Side-chain changes in a minibinder against an actinomycete plasmid activator

The target is the plasmid replication, integration and excision activator from Actinomycetes, possibly just one domain of it. The site combines an N-terminal loop and short helix with neighboring strands.

Target sequence: MAISKGHRFPIDFDEAFPQGLVMVGEVSPDNEYQSREDRSVGRPARQRVDELTGKRQWKVAVTDPSEPNAKRASFEITFLADVQPVPTTTEVLPGMRPIELEGLTAEPRVAGNGEFKYQSYVFRATGFKTAGGGRSAKPSGEQSAKAA

Starting 70-residue minibinder: HKKMTFEELLKKYDLGALLDKELIKFAKKHNIDLKAITSEEMLQLIKEKATTSRERIFYMGVKFFYEENQ

Backbone model:
């Protein structure tokens, strides 16, 4: 299928997901399918590359805590980056951490089969946001020293 | 000046994938004629009424492609 111009549109993360997203599990490479034979001989997996940007693809599962429809609450983010994105937040439960995303876009897709087709999105991002745009413990974070 | 309908915008940019059950329910709830509403009217209405992530994302998509058409 040819992708028409403007098929990806930018998303303001804070406006789209005002309660943020919860990352489930870890970021991993988004690799091309590898046959059983390829794996048995030790052939390296080939990481997918986004044809529009030339960036390597990574993936992670997320959940939107504000989404009332459970079937839509969990979905995948594709990262477009040459280096594996590293989350800047800590886990709040085993395997779960709050996140915010940089460079988020959506591409509309039709999913499902036959009469059960429905609209969905492919979400892509360039990485994780850093809080306050700064380094850990620096920006406005003199909280233990604030009383001085 | 001839205003592009929302349906025409969707067809021009192949955006049928932006419509889903939630948005159709939204249109019925507010008595919106999806075949007749202009893109500008739809944008204003979504902006005012959106309460879910899907509705806000839909607004951003329609706005983006509407502005590409200007």
């Amino acid at each position: 299928m040819a992708i028409s111009k403007g098929h990806r549109f930018p998303i303001d993360f804070d406006e789209a997901f005002p309660q943020g997203l919860v990352m489930v599990g870890e970021v991993s490479p988004d690799n091309e399918y590898q046959s059983r034979e390829d794996r048995s001989v030790g052939r390296p997996a080939r990481q997918r590359v986004d044809e529009l940007t030339g960036k390597r693809q990574w993936k992670v599962a997320v959940t939107d805590p504000s989404e009332p429809n459970a079937k839509r609450a969990s979905f995948e983010i594709t990262f477009l980056a040459d280096v594996q994105p590293v989350p800047t937040t800590t886990e709040v439960l085993p395997g779960m951490r709050p996140i915010e995303l940089e460079g988020l876009t959506a591409e509309p897709r039709v999913a499902g089969n036959g009469e059960f087709k429905y609209q969905s999105y492919v979400f892509r991002a360039t990485g994780f946001k850093t809080a306050g745009g700064g380094r850990s413990a620096k920006p406005s974070g003199e909280q233990s020293a604030k009383a001085a | 000046h001839k205003k592009m309908t929302f349906e025409e915008l969707l067809k021009k940019y192949d955006l049928g994938a932006l419509l889903d059950k939630e948005l159709i329910k939204f249109a019925k709830k507010h008595n919106i004629d999806l075949k007749a509403i202009t893109s500008e009217e739809m944008l204003q209405l979504i902006k005012e009424k959106a309460t879910t992530s899907r509705e806000r994302i839909f607004y951003m998509g329609v706005k983006f492609f509407y502005e590409e058409n200007q």

All structures and binding effects here come from computation rather than measurement.

At the start, the binder's fourth helix lays Ile57, Met60, Phe64 and Phe65 around target Phe9, while a binder loop meets target Pro108 and Gln119. Each candidate modifies the working design, meaning the best so far, and is compared with it.

Here's what threonine in place of Asp20 and alanine in place of Arg56 do to this binder: predicted affinity drops sharply. Binder Arg56 had hydrogen-bonded to the backbone of target Glu15 and rested against Glu15 and Pro18, whereas Asp20 only grazed the target. Losing the arginine is the likelier cause, but no reliable pose emerges to check against.

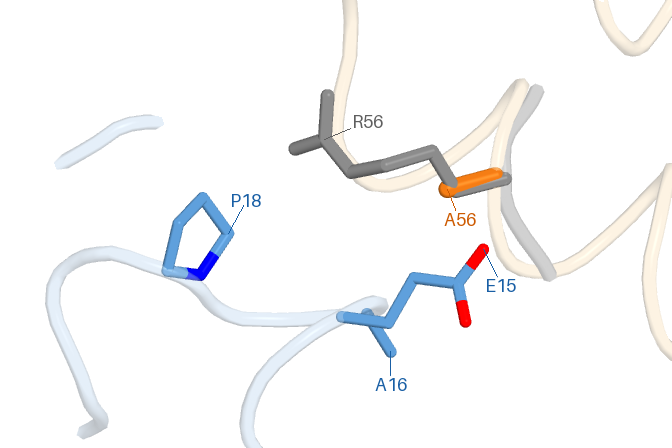
Alanine in place of Arg56, overlaid on the earlier pose, with the old side chain gray, the new one orange, and target Glu15, Ala16 and Pro18 blue. The close-ups each come from a single predicted structure, whose polar contacts are dashed; some don't hold up in repeat predictions, and the text doesn't count them.

Tyrosine in place of Phe64 has an essentially neutral influence on predicted binding. Either ring lies against target Phe9 and Pro10, so the hydroxyl seems to add little, and binder Met60 slips off Phe9. The starting design stays.

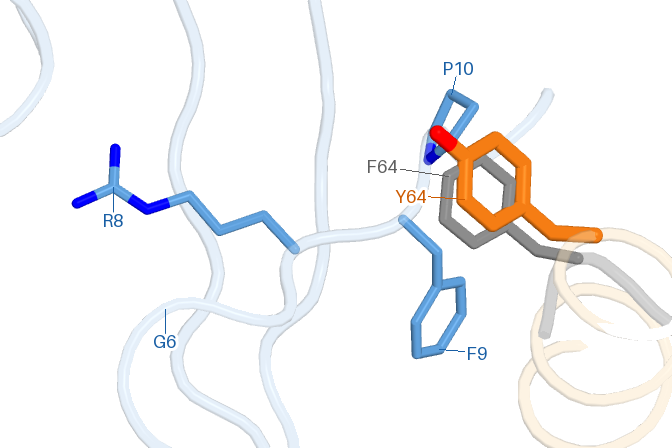
Tyrosine in place of Phe64, beside target Arg8, Phe9 and Pro10.

When tyrosine in place of Leu19, tryptophan in place of Phe26 and tyrosine in place of Phe64 are introduced together, the modelled complex is tighter, and this becomes the working design. Binder Tyr64 keeps the same ring contacts and was neutral alone, which suggests the other changes matter. Neither touches the target steadily, so the contacts leave the gain unexplained.

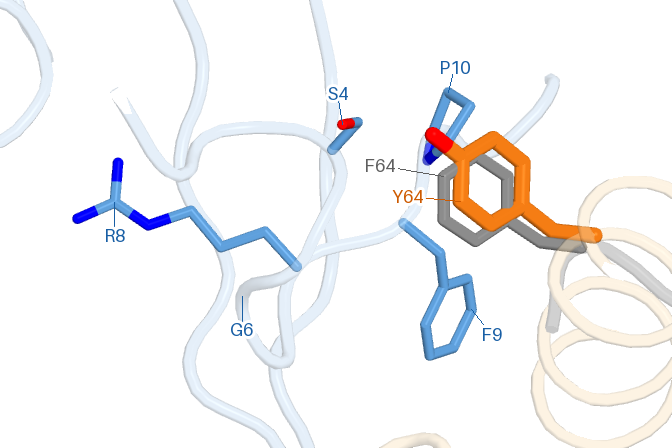
Tyrosine in place of Phe64, with target Ser4, Gly6, Arg8, Phe9 and Pro10.

When you put asparagine in place of Asp14 and tyrosine in place of Met60, predicted affinity falls. Binder residue 14 loses its hydrogen bonds to target His7. Tyr60 reaches target Phe9 and hydrogen-bonds to Glu15, but gives up methionine's packing against Ile11 and Ala16. A rigid ring may fit that nonpolar patch less well than a flexible chain.

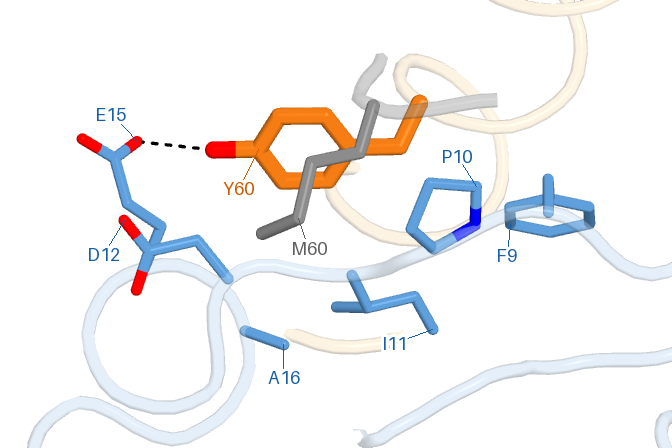
Tyrosine in place of Met60, near target Phe9, Ile11, Glu15 and Ala16.

Here's what glutamate in place of Asp14 does: it leaves predicted affinity about unchanged. The longer acid lets go of target His7, while the binder loop gains backbone hydrogen bonds to target Gln119. These effects may cancel, and the change is not kept.

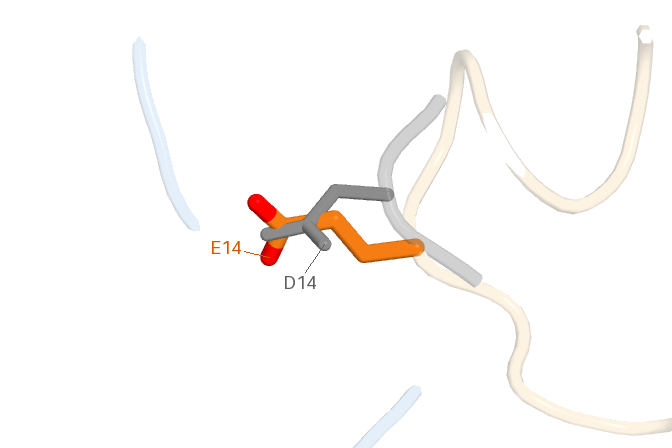
Glutamate in place of Asp14, with the old binder overlaid on the new pose and no target residue close enough to draw.

Asparagine in place of Asp14, on its own, favors predicted binding and is carried forward. The amide trades target His7 for a hydrogen bond to the backbone of Pro108, plausibly because it can donate one where the two acids cannot. Binder Leu15 takes over packing on that proline, and Met60 regains target Phe9. This also points to Tyr60 as the liability in the earlier pair.

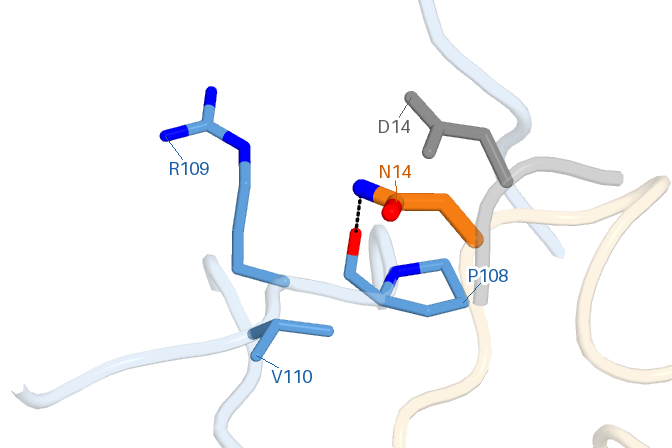
Asparagine in place of Asp14, near target Pro108, Arg109 and Val110, with the old binder overlaid on the new pose.

When isoleucine in place of Tyr19 is introduced, the modelled complex is weaker. By now the tyrosine lies against target Val110 and Lys117, whereas isoleucine finds no lasting contact, probably for lack of reach.

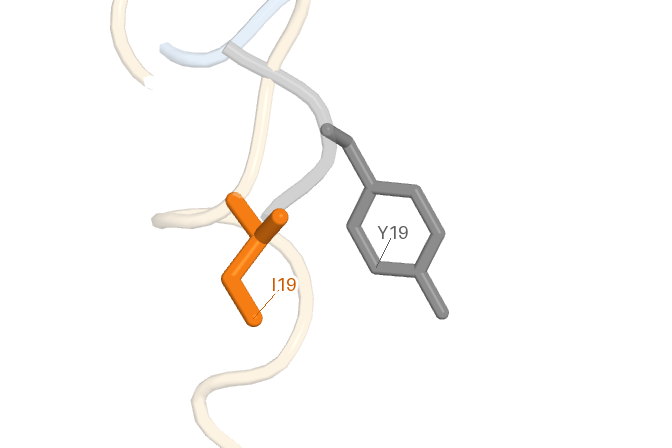
Isoleucine in place of Tyr19, with the old binder overlaid on the new pose and no target residue within drawing range.

When you put lysine in place of Glu22, leucine in place of Arg56 and leucine in place of Tyr64, expected affinity falls steeply. The candidate cannot be placed with confidence. Leucine cannot reproduce the arginine's hydrogen bonds to the backbone of target Glu15 and Ala16, or offer a flat ring to Phe9 and Pro10. Binder Glu22 had no stable contact, though its charge reversal could also contribute.

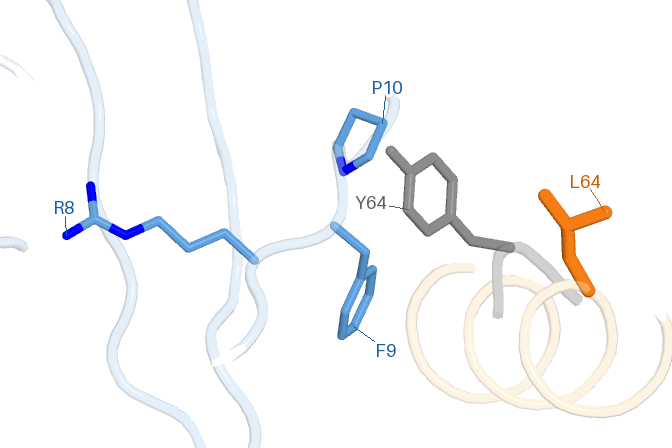
Leucine in place of Tyr64, overlaid on the earlier pose beside target Arg8, Phe9 and Pro10.

Here's what serine in place of Asn14, tyrosine in place of Leu15 and alanine in place of Arg56 do: they greatly lower predicted affinity. Again there is no trustworthy pose. Both binder residues holding target Pro108 change along with the arginine, so two parts of the interface may suffer at once.

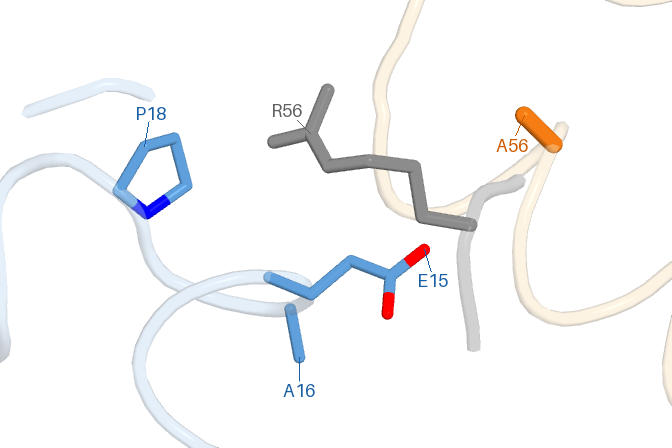
Alanine in place of Arg56, overlaid on the earlier pose beside target Glu15, Ala16 and Pro18.

Valine in place of Tyr13, threonine in place of Asn14 and methionine in place of Arg54 together disfavor predicted binding. Valine loses tyrosine's contact with target His7, and threonine touches target Pro108 without the hydrogen bond. Methionine lies against target Tyr121 and Phe123 instead of Arg72, and that new hydrophobic packing apparently fails to cover the losses.

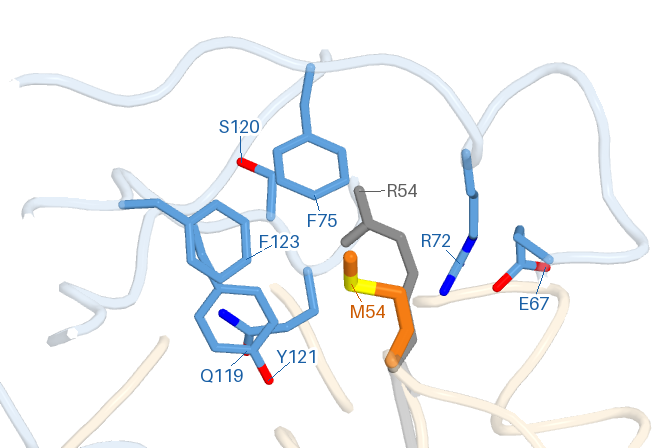
Methionine in place of Arg54, among target Arg72, Gln119, Tyr121 and Phe123.

When asparagine in place of Thr52, glutamine in place of Arg54 and valine in place of Phe65 are introduced, the modelled complex is much weaker. Binder residue 52 makes little contact either way, and glutamine only brushes target Arg72, where arginine had packed. Valine touches target Ile3 instead of His7 and Phe9. Either loss could be responsible.

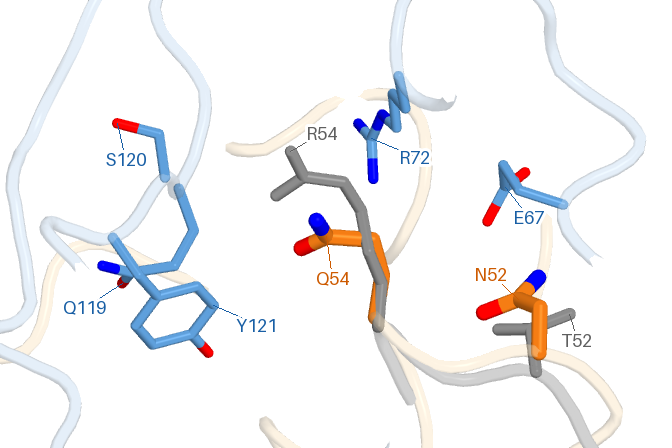
Glutamine in place of Arg54 and asparagine in place of Thr52, near target Glu67, Arg72 and Tyr121.

When you put leucine in place of Phe6 and glutamate in place of Lys25, predicted affinity rises, and both join the working design. Neither position steadily touches the target before or after, so the effect is presumably indirect. Binder Asn14 gains target Val110 and binder Tyr19 adds target Tyr118 and Gln119, although the binder's Ser53 and Arg56 shed some contacts.

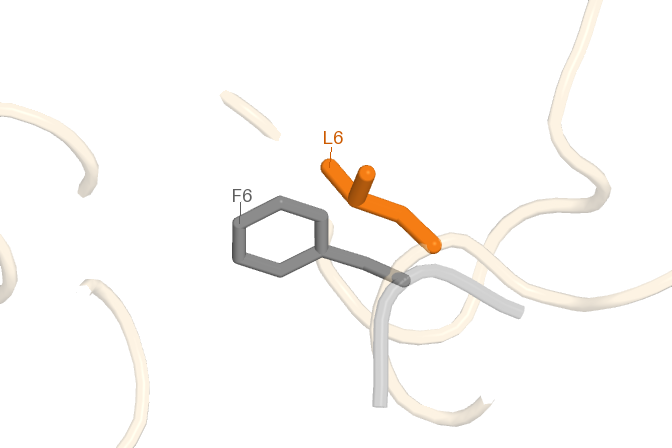
Leucine in place of Phe6, with no target residue near enough to show.

Here's what valine in place of Arg54 does: it sharply lowers computed affinity. The arginine had packed against target Arg72 despite their like charges, while valine scarcely reaches it, and binder Tyr19 loses most of its packing. Lost length may matter, but the longer methionine and glutamine also appeared in poorer candidates, so arginine's particular advantage remains unclear.

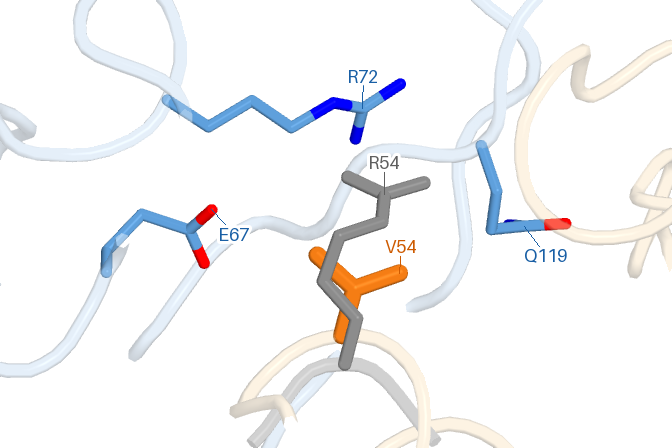
Valine in place of Arg54, near target Glu67, Arg72 and Gln119.

Alanine in place of Phe65 strongly disfavors predicted binding. The ring had covered target His7 and Phe9, which a methyl group cannot do, and binder Tyr19 again loses contacts. Together with the earlier valine, this suggests the position needs a large side chain.

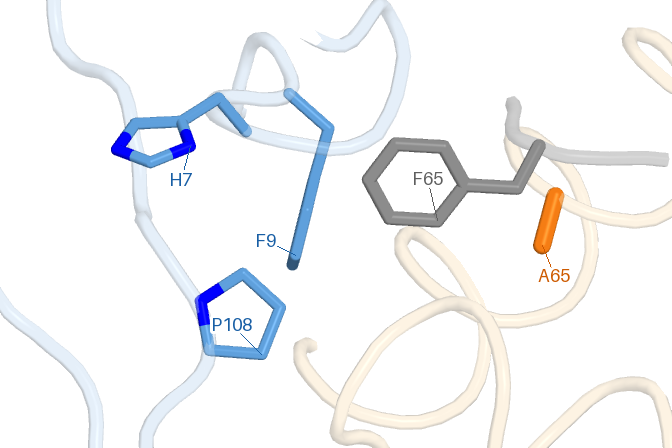
Alanine in place of Phe65, with target His7, Phe9 and Pro108.

When glycine in place of Ser53 and valine in place of Arg56 are introduced, the modelled complex is far weaker. Their hydrogen bonds to the backbone of target Ala16 and Glu15 disappear and the binder shifts, although valine still touches Glu15. Both replacements are also poor helix formers, which may add to the cost.

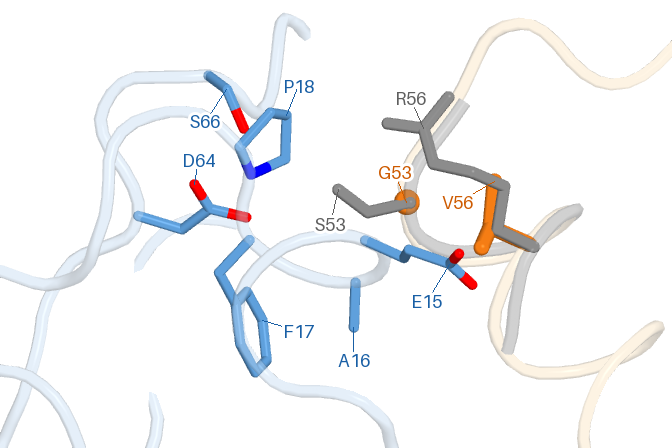
Valine in place of Arg56 and glycine in place of Ser53, near target Glu15, Ala16, Phe17 and Asp64.

When you put histidine in place of Tyr19, aspartate in place of Phe58 and tryptophan in place of Gly61, predicted affinity plunges. Histidine keeps only a glancing contact with target Lys117. Where the old residues hardly reached, aspartate hydrogen-bonds to target Tyr121 and tryptophan meets target Phe9 and Pro108. The binder moves, perhaps pushed by the added bulk, but the three effects cannot be separated.

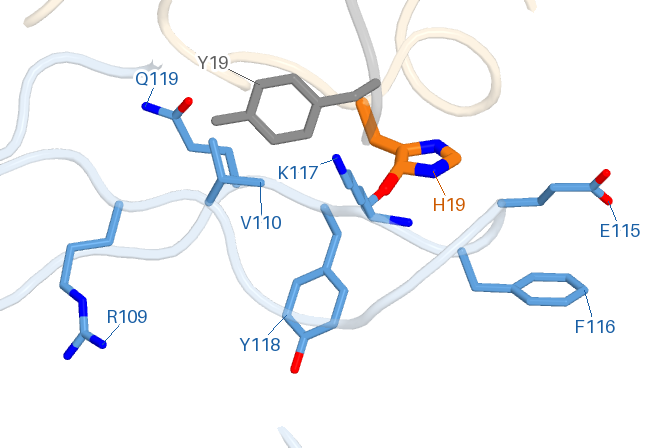
Histidine in place of Tyr19, near target Val110, Lys117, Tyr118 and Gln119.

The best design overall carries Leu6, Asn14, Tyr19, Glu25, Trp26 and Tyr64. It is predicted to bind far better than the start, with a confidently modelled interface.

Final sequence: HKKMTLEELLKKYNLGALYDKELIEWAKKHNIDLKAITSEEMLQLIKEKATTSRERIFYMGVKYFYEENQ

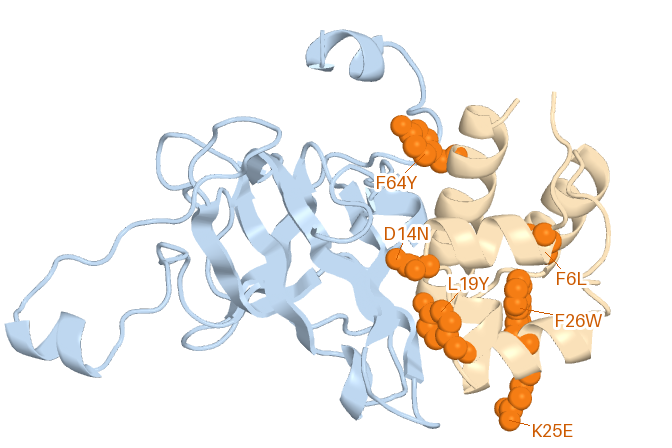
The final complex, with the target pale blue, the binder pale orange and side chains that differ from the start as orange spheres.

The predictions favor a hydrophobic helix face over target Phe9: Ile57 (never varied), flexible Met60, phenylalanine or tyrosine at 64, and a large ring at 65. In the binder loop, they favor Asn14 beside target Pro108 and Tyr19 across target Val110 and Lys117 to Gln119. They also favor keeping binder Arg54 against target Arg72, and binder Ser53 and Arg56 as hydrogen-bond partners for the backbone of target Ala16 and Glu15, although those two were never changed alone. They argue against shrinking binder positions 19, 54, 56 or 65, and against tyrosine at 60.